# Minibinder mutations at the interface with a DUF928 protein

The target was a DUF928 domain-containing protein from Nostocales.

Target sequence: MKWMKPSLYFVPFSLPLYLLSALTAEVQAQLYHPNKTWQISQTFKPPQRGKPPASAGGSTRGSSCLTGKKLITPLIPPDKLGLTFAQHPTFFWYIPQSKLKTAKFLLLTEDQNVFYETSFILPNQPGIISFKLPDSAPALAVGKTYHWYLTIVCDTQDSSENPTVDGWVERTQPGATLSEALAKANLYKLPTIYAEAGIWHEALTSLVQLRRTEPNNFKARLDWRQFFKSVGLSAIASEPLIDCCTSTKEEHGALGTGHWTEGEFPTPNSSTDAINRVSTPNS

Starting binder sequence: MIAELMKRADRVYVEKEDWWNDRTGKWDPITTYFFYFKDKDGKPYIVYVEEINGKENVLIIPQ

Predicted starting complex, target first:
């Protein structure tokens, strides 16, 4: 039935001729869908912009509460800045085995004020987790950059043992041409459109959705692998996609009195070890 | 089929990895072949072959 085995069955004379014969009605029908924009080599095109502020280096060596050979890995571009069109984007991390530890998520404004904070329980399995900023959280403002931190609470008494990673998110808007393309796009086109536009969060979110809905689809798997390769994340591309996480504590918005003390998270303009350690987990 | 493609292709690229199968909860070894060809008009195309769980999945995409 498939395009790979034509009815001309195994002509030993020439493989190129056999492959051209494999362009049977079934293969020609696939090629005859001329507007199929699903690309084989899915890559991320970084946006034209300056580097974000210097990031703290984090300890990514194995801690007493994290086990396995792979380190905590934020799913972010190499420059650690993810663009989004969303008011409430989804964040992703690879988390090694944590034995159901708590993660603390902190999102700061450019002025170093708490914009949002929460915690959630990590799964009892290593893999790629997601956290969507809930609709009850304050909306990201267009043109503003936010600094996030994720801390794994390994020891409630000694925070120096708690691994911390960080990155930046900035909300932007599509222009008219891109908006029109997005409105017409189907599930298979969305990752390419976002990735070529440099819109990290929605490129990755749409790829995650495709992997979840079509787990046996060769094309989807190939696009996933190539996307991760294009941003230096090949080491975690094949890891489990975990159905986690949602907030387990009351959320605090930009207007709230956040309870993330300076001792739990480093300040962005600080040279504290936690900030400096986060910026070098993956080389 | 893979052996014949390897003899005929202009260029071959191979990736090997273990892939988590979200459906079965097990690690599946995957080999992915990228076979580069030109048709009789000189136009490039790629034959992608994924070998997983004793199955070969094929995509032919013009470049």
């Amino acid at each position: 039935m498939k395009w790979m085995k034509p009815s001309l069955y195994f002509v030993p004379f020439s493989l190129p001729l056999y492959l051209l014969s494999a362009l049977t009605a079934e293969v020609q029908a696939q090629l005859y869908h001329p507007n199929k924009t699903w690309q084989i080599s899915q890559t991320f095109k970084p946006p034209q912009r300056g580097k974000p502020p210097a990031s703290a280096g984090g300890s990514t060596r194995g801690s007493s509460c994290l086990t396995g050979k792979k380190l905590i890995t934020p799913l972010i571009p190499p420059d650690k800045l993810g663009l989004t069109f969303a008011q409430h984007p989804t964040f992703f991390w690879y988390i090694p085995q944590s034995k159901l530890k708590t993660a603390k998520f902190l999102l700061l404004t450019e002025d170093q004020n708490v914009f949002y904070e929460t915690s959630f329980i990590l799964p009892n399995q290593p893999g790629i987790i997601s956290f969507k900023l809930p609709d009850s959280a304050p909306a990201l403002a267009v043109g503003k950059t936010y600094h996030w931190y994720l801390t794994i609470v390994c020891d409630t008494q000694d925070s120096s043992e708690n691994p911390t990673v960080d990155g930046w998110v900035e909300r932007t808007q599509p222009g008219a041409t891109l908006s029109e393309a997005l409105a017409k796009a189907n599930l298979y086109k969305l990752p390419t459109i976002y990735a070529e536009a440099g819109i990290w969060h929605e490129a990755l979110t749409s790829l995650v959705q495709l992997r979840r809905t079509e787990p046996n689809n060769f094309k989807a798997r190939l696009d996933w692998r190539q996307f991760f390769k294009s941003v230096g994340l090949s080491a975690i591309a094949s890891e489990p996609l975990i159905d986690c996480c949602t907030s387990t504590k009351e959320e605090h918005g930009a207007l709230g009195t956040g309870h993330w003390t300076e001792g739990e998270f480093p300040t962005p303009n600080s040279s504290t070890d936690a900030i400096n350690r986060v910026s070098t987990p993956n080389s | 089929m893979i052996a014949e493609l390897m003899k005929r292709a202009d260029r071959v690229y191979v990736e090997k990895e273990d892939w988590w199968n979200d459906r079965t909860g097990k690690w599946d070894p995957i080999t992915t072949y990228f076979f580069y060809f030109k048709d009789k008009d000189g136009k490039p195309y790629i034959v992608y072959v994924e070998e997983i769980n004793g199955k070969e999945n094929v995509l032919i995409i013009p470049q």

All structures and effects described here were predicted, and none was measured.

## The fourth strand and the target's Arg221

The first design carried E4N/P62T. The binder's Glu4, in the helix, had no steady contact with the target, while Pro62, in the fourth strand, rested against target Leu31. The predicted interface was more stable, and this design became the parent for further mutation. The binder shifted, and its Thr62 formed a main-chain hydrogen bond with the backbone of target Trp38. Threonine has the backbone NH that proline lacks, which may have helped, although neither mutation was tested alone.

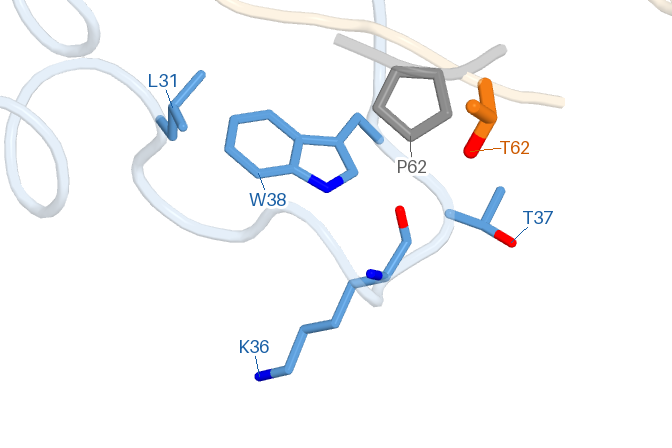
P62T near target Leu31 and Trp38, with the old side chain in gray, the new one in orange and target residues in blue. Throughout, dashed lines are the polar contacts of just the one model drawn; the discussion ignores those that don't recur across predictions.

The binder was next changed by I61Y, at a fourth-strand isoleucine that touched target Trp38 and Ile40. No net effect on binding was predicted, and the parent was kept. The tyrosine met target Gln39, Ile40 and Leu222, apparently trading one set of contacts for another of similar value.

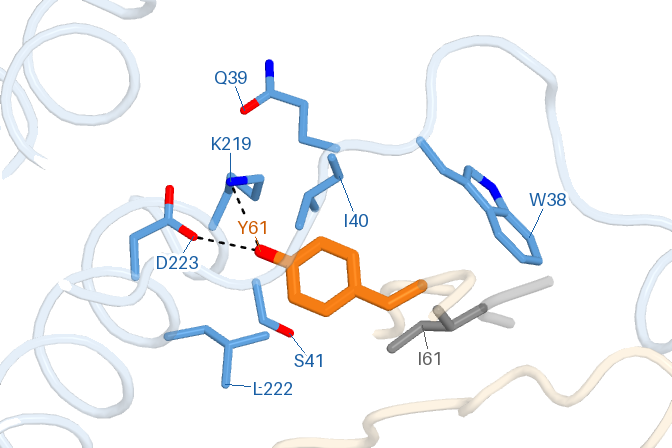
I61Y beside target Trp38, Gln39, Ile40 and Leu222.

E50Q altered a third-strand glutamate that lay against target Phe218 and Arg221 and formed a salt bridge with the arginine. The substitution greatly reduced predicted affinity and was discarded. The binder could no longer be placed reliably on the target. Because glutamine is nearly the same size as glutamate but neutral, the negative charge was probably what mattered.

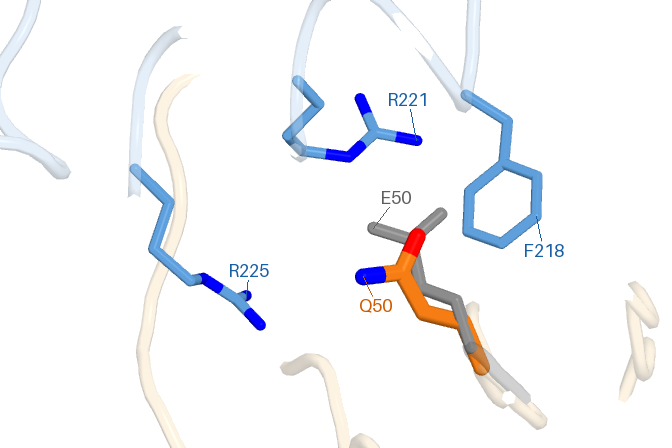
E50Q laid onto the parent's pose, with target Phe218, Arg221 and Arg225.

## The aromatic residues and the C-terminus

In W20E/Y45L, the binder lost Trp20, a first-strand residue that paired its backbone with target Ser238 and leaned on target Pro240. It also lost Tyr45, which had no steady contact from the third strand. The pair was computed to be a strongly affinity-reducing change and was dropped. No dependable model of the complex emerged. Aromatic rings stack well against proline, so the missing tryptophan was a plausible cause, but Y45L could also have contributed.

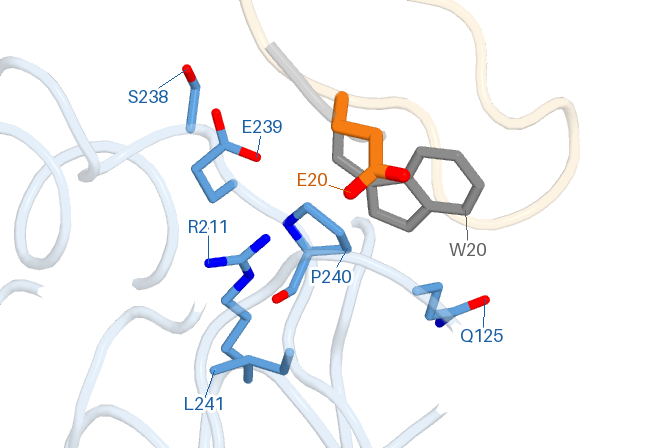
W20E near target Ser238, Glu239 and Pro240.

W19D replaced the neighboring tryptophan, which nestled among target Arg221, Trp224, Arg225, Ala237 and Ser238. Here modelled binding got far worse, and the parent stood. The aspartate formed a salt bridge with target Arg225 and a hydrogen bond with Ser238, but the tryptophan's packing was gone, and binder Ile30 lost its contact with target Arg221. A complementary charge seemingly could not replace a broad ring lying against the arginine side chains.

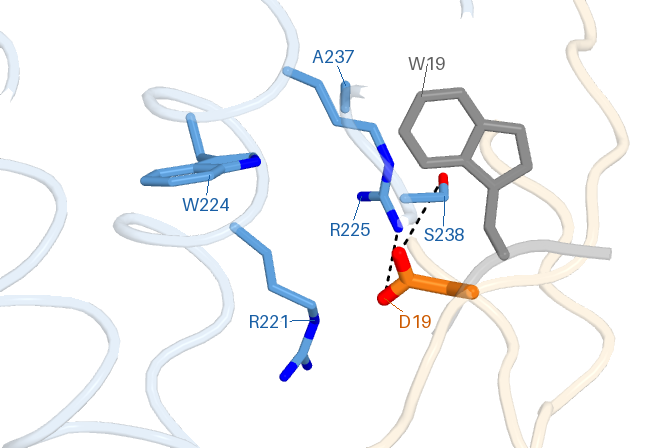
W19D among target Arg221, Trp224, Arg225, Ala237 and Ser238.

N4E/Y48A restored glutamate at the binder's noncontacting helix position and truncated a third-strand tyrosine that touched target Phe218 and Leu222. The resulting interface was predicted to be more stable, and the design became the parent. Binder Ala48 still reached target Phe218, and in the shifted pose binder Asp22 gained a hydrogen bond to the backbone of target Leu241. A smaller side chain may have let the sheet settle more favorably, though its effect was not separated from that of N4E.

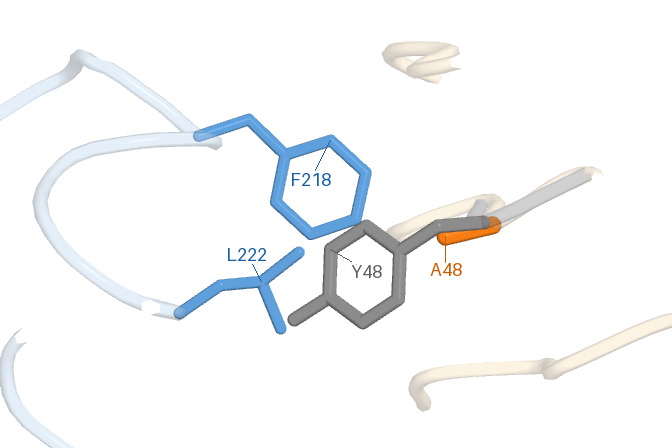
Y48A with target Phe218 and Leu222, the old binder laid onto the new pose.

Q63F changed the binder's C-terminal glutamine, which only grazed target His33 and Pro34. What followed for predicted binding was essentially no change, so the mutation was not retained. The phenylalanine found no lasting partner, suggesting that a hydrophobic group adds little unless it is held against a suitable surface.

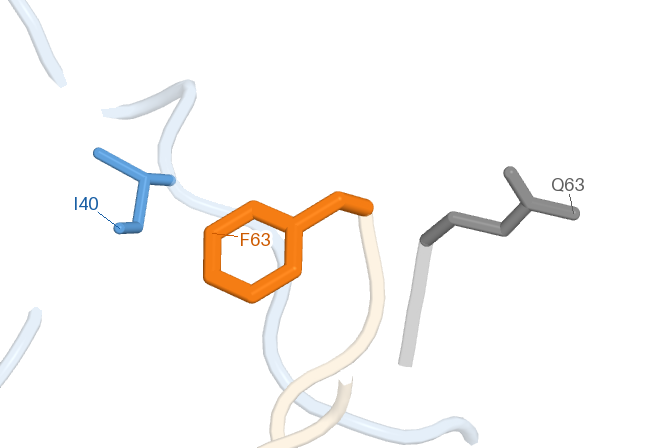
Q63F with target Ile40, the old binder laid onto the new pose.

## Around the target's arginines and Ser238

E50D shortened the binder's acidic side chain that lay along target Phe218 and Arg221. This substitution reduced predicted affinity and was set aside. Aspartate kept the salt bridge and the contact with target Phe218 but no longer packed against the arginine. Glutamate's extra methylene group probably supplied useful reach and surface in addition to the charge.

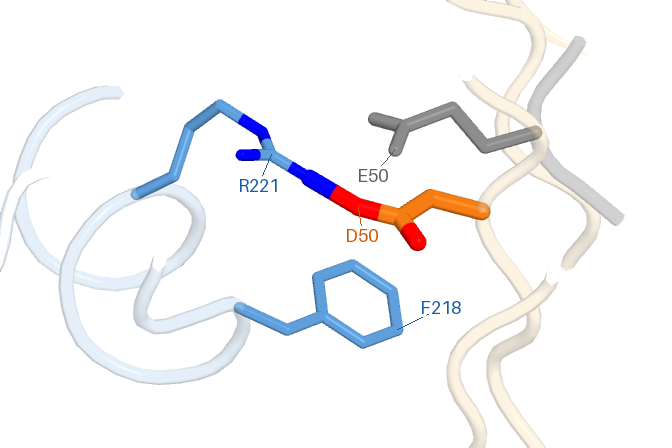
E50D beside target Phe218 and Arg221.

W20I/Q63Y replaced the tryptophan at target Ser238 and Pro240, together with the terminal glutamine that brushed target His33 and Pro34. For the modelled complex, this was a sharply affinity-reducing change, and it was rejected. Binder Ile20 still touched target Pro240, but the backbone pairing with Ser238 disappeared, and binder Tyr63 scarcely reached target Gln39. The tryptophan ring may have held the strand in position for that pairing, although the two mutations were not tested separately.

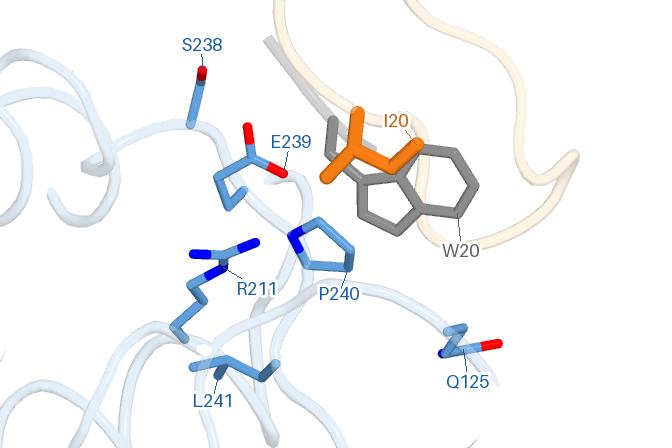
W20I near target Ser238, Pro240 and Leu241.

E17V/Y45Q removed a first-strand glutamate that hydrogen-bonded to target Ser238 and again varied the binder's noncontacting Tyr45. Predicted binding stayed about where it was, and the parent was unchanged. The valine made only glancing contact with target Arg225 and Ser238, while binder Glu15 gained a salt bridge with target Lys229. The lost hydrogen bond was presumably either minor or compensated.

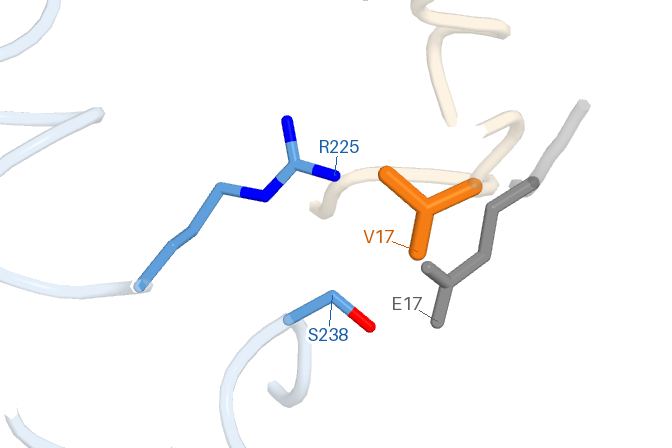
E17V beside target Arg225 and Ser238.

I30Y/E50L altered two binder residues facing target Arg221: the second-strand isoleucine that rested on it and the glutamate that paired with its charge. The computed interface was far less stable, and the design was abandoned. The tyrosine still contacted target Arg221, but the leucine touched only target Phe218. Loss of the salt bridge was a likely cause, consistent with E50Q, although a cost from I30Y could not be excluded.

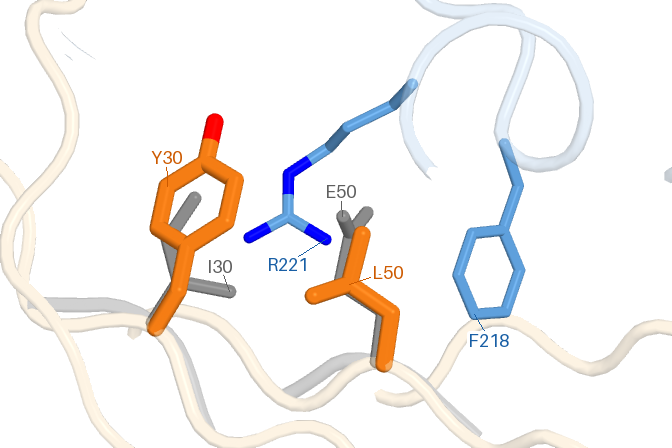
I30Y/E50L with target Phe218 and Arg221.

The binder was then changed by T32D/N57V. Its Thr32, in the second strand, and Asn57, in the fourth, both touched target Phe218, and the threonine also hydrogen-bonded to target Arg225. The predicted consequence was impaired binding, so neither mutation was kept. Both new residues still met target Phe218, and the aspartate formed a salt bridge with Arg225. These contacts did not explain the decline, though stripping water from a charged group beside an aromatic ring can be costly.

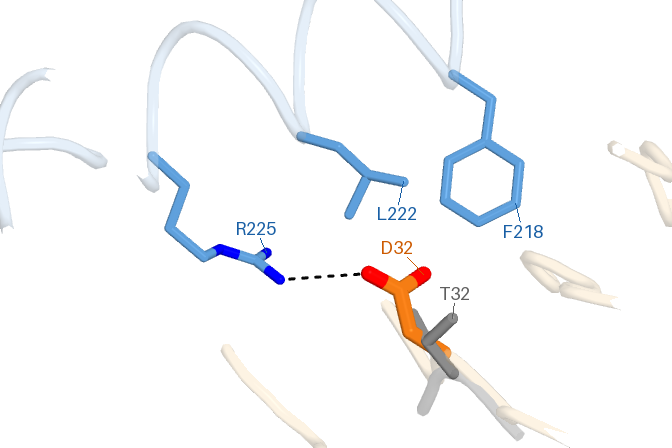
T32D near target Phe218, Leu222 and Arg225.

## The sheet and the loop after the first strand

P44M replaced a third-strand proline that made no persistent contact with the target. The substitution was neutral with respect to predicted affinity and was not carried forward. Methionine likewise stayed clear of the target, which probably explained the lack of effect.

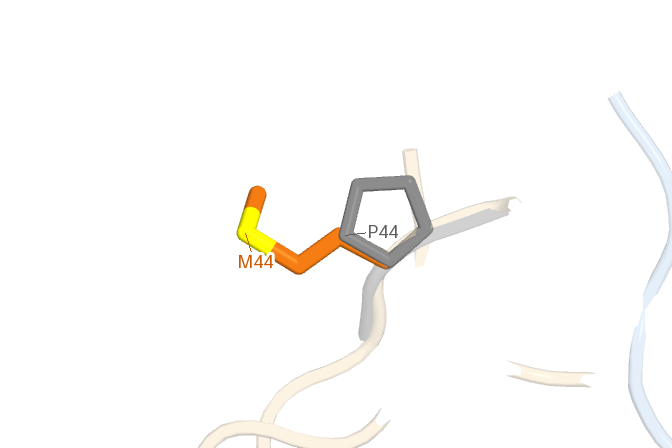
P44M, the old binder laid onto the new pose, with no target residue close enough to draw.

D22Y/Y45M changed the loop aspartate that formed a salt bridge with target Arg211 and a hydrogen bond to the backbone of Leu241, along with the binder's noncontacting Tyr45. The variant was predicted to be strongly affinity-reducing and was discarded. Binder Tyr22 kept the hydrogen bond and lay against target Leu241, but the salt bridge vanished, as did the backbone pairing of binder Trp20 with target Ser238. The aspartate may have anchored both loop and strand, although the contribution of Y45M was unknown.

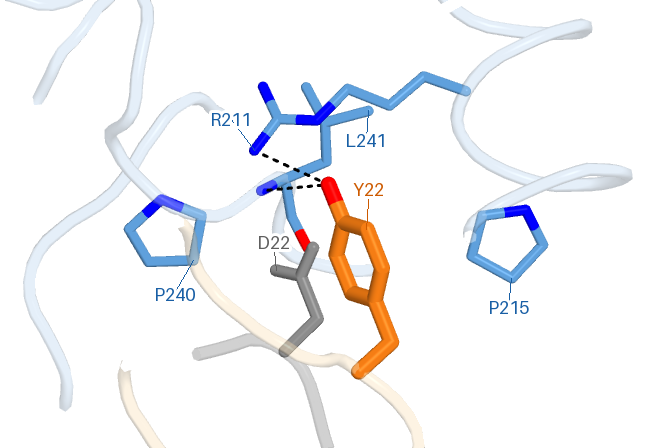
D22Y among target Arg211, Pro215, Pro240 and Leu241.

W19L/L59F altered the tryptophan lodged by target Arg221, Trp224 and Arg225, and a fourth-strand leucine that touched target Phe218 and Lys219. With this pair, expected binding got much worse, and the parent was retained. The complex had no trustworthy predicted arrangement. As with W19D, the smaller residue may have failed to fill the tryptophan's site, but crowding by the new phenylalanine was also possible.

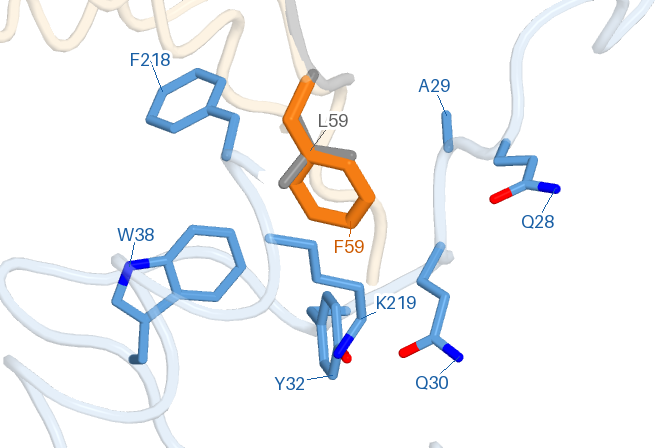
L59F laid onto the parent's pose, near target Tyr32, Phe218 and Lys219.

T62E replaced the fourth-strand threonine, which in this parent rested against target Leu31. The modelled interface was about as stable as before, and threonine was kept. The glutamate residue made a backbone hydrogen bond to target Gln39, suggesting that this end of the strand could adopt different arrangements of similar worth.

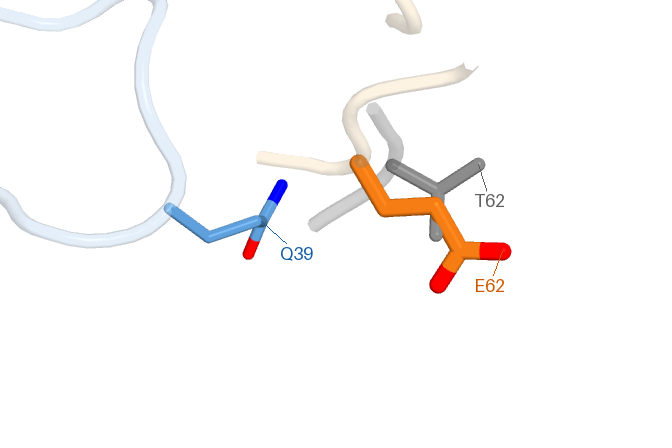
T62E with target Gln39, the old binder laid onto the new pose.

R23V changed a binder loop arginine that only skimmed target Pro215 and Asn216. What followed was a predicted enhancement of binding, and the mutation was adopted. The valine sat against target Pro215, and binder Glu17 gained a salt bridge with target Arg225. A compact nonpolar group probably suited the proline ring better than a long, flexible one, and removing a positive charge near this basic surface may also have helped.

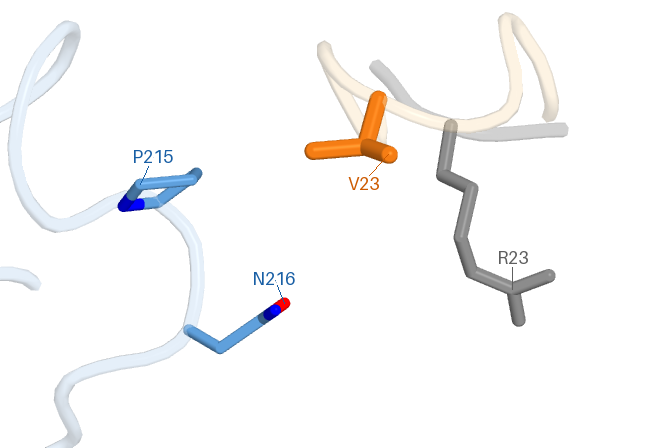
R23V beside target Pro215 and Asn216.

## The interface as a whole

The best design carried R23V/Y48A/P62T, with position 4 back at its original glutamate. It was predicted to bind far better than the starting binder, and its interface was modelled with confidence.

Final binder sequence: MIAELMKRADRVYVEKEDWWNDVTGKWDPITTYFFYFKDKDGKPYIVAVEEINGKENVLIITQ

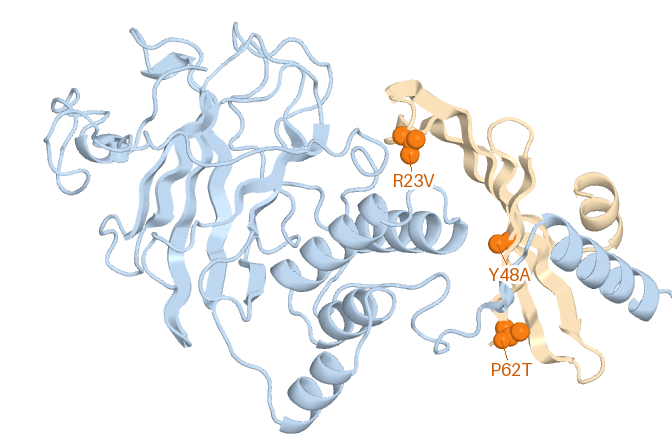
The final complex, with the target in pale blue, the binder in pale orange and the side chains that differ from the start as orange spheres.

The predictions favored an interface built on large aromatic rings and precisely placed acids. The clearest evidence, from single mutations, supported binder Trp19 against target Arg221, Trp224 and Arg225, and binder Glu50 against target Arg221, where both charge and length appeared to count. Paired mutations also argued for keeping binder Trp20 at target Ser238 and Pro240, and binder Asp22 at target Arg211.

Around this core, the predictions favored modest side chains on the binder: valine at position 23 against target Pro215 and, less certainly, alanine at 48 against target Phe218 and threonine or glutamate in place of proline at 62. Binder positions 17, 44, 45, 61 and 63 each tolerated a substitution without benefit. The changes to avoid were shrinking Trp19 or Trp20, neutralizing Asp22 or Glu50, shortening Glu50, and adding acids merely because the target is basic. Aspartate at binder position 19 or 32 gained a salt bridge with target Arg225, yet both designs were predicted to bind more weakly.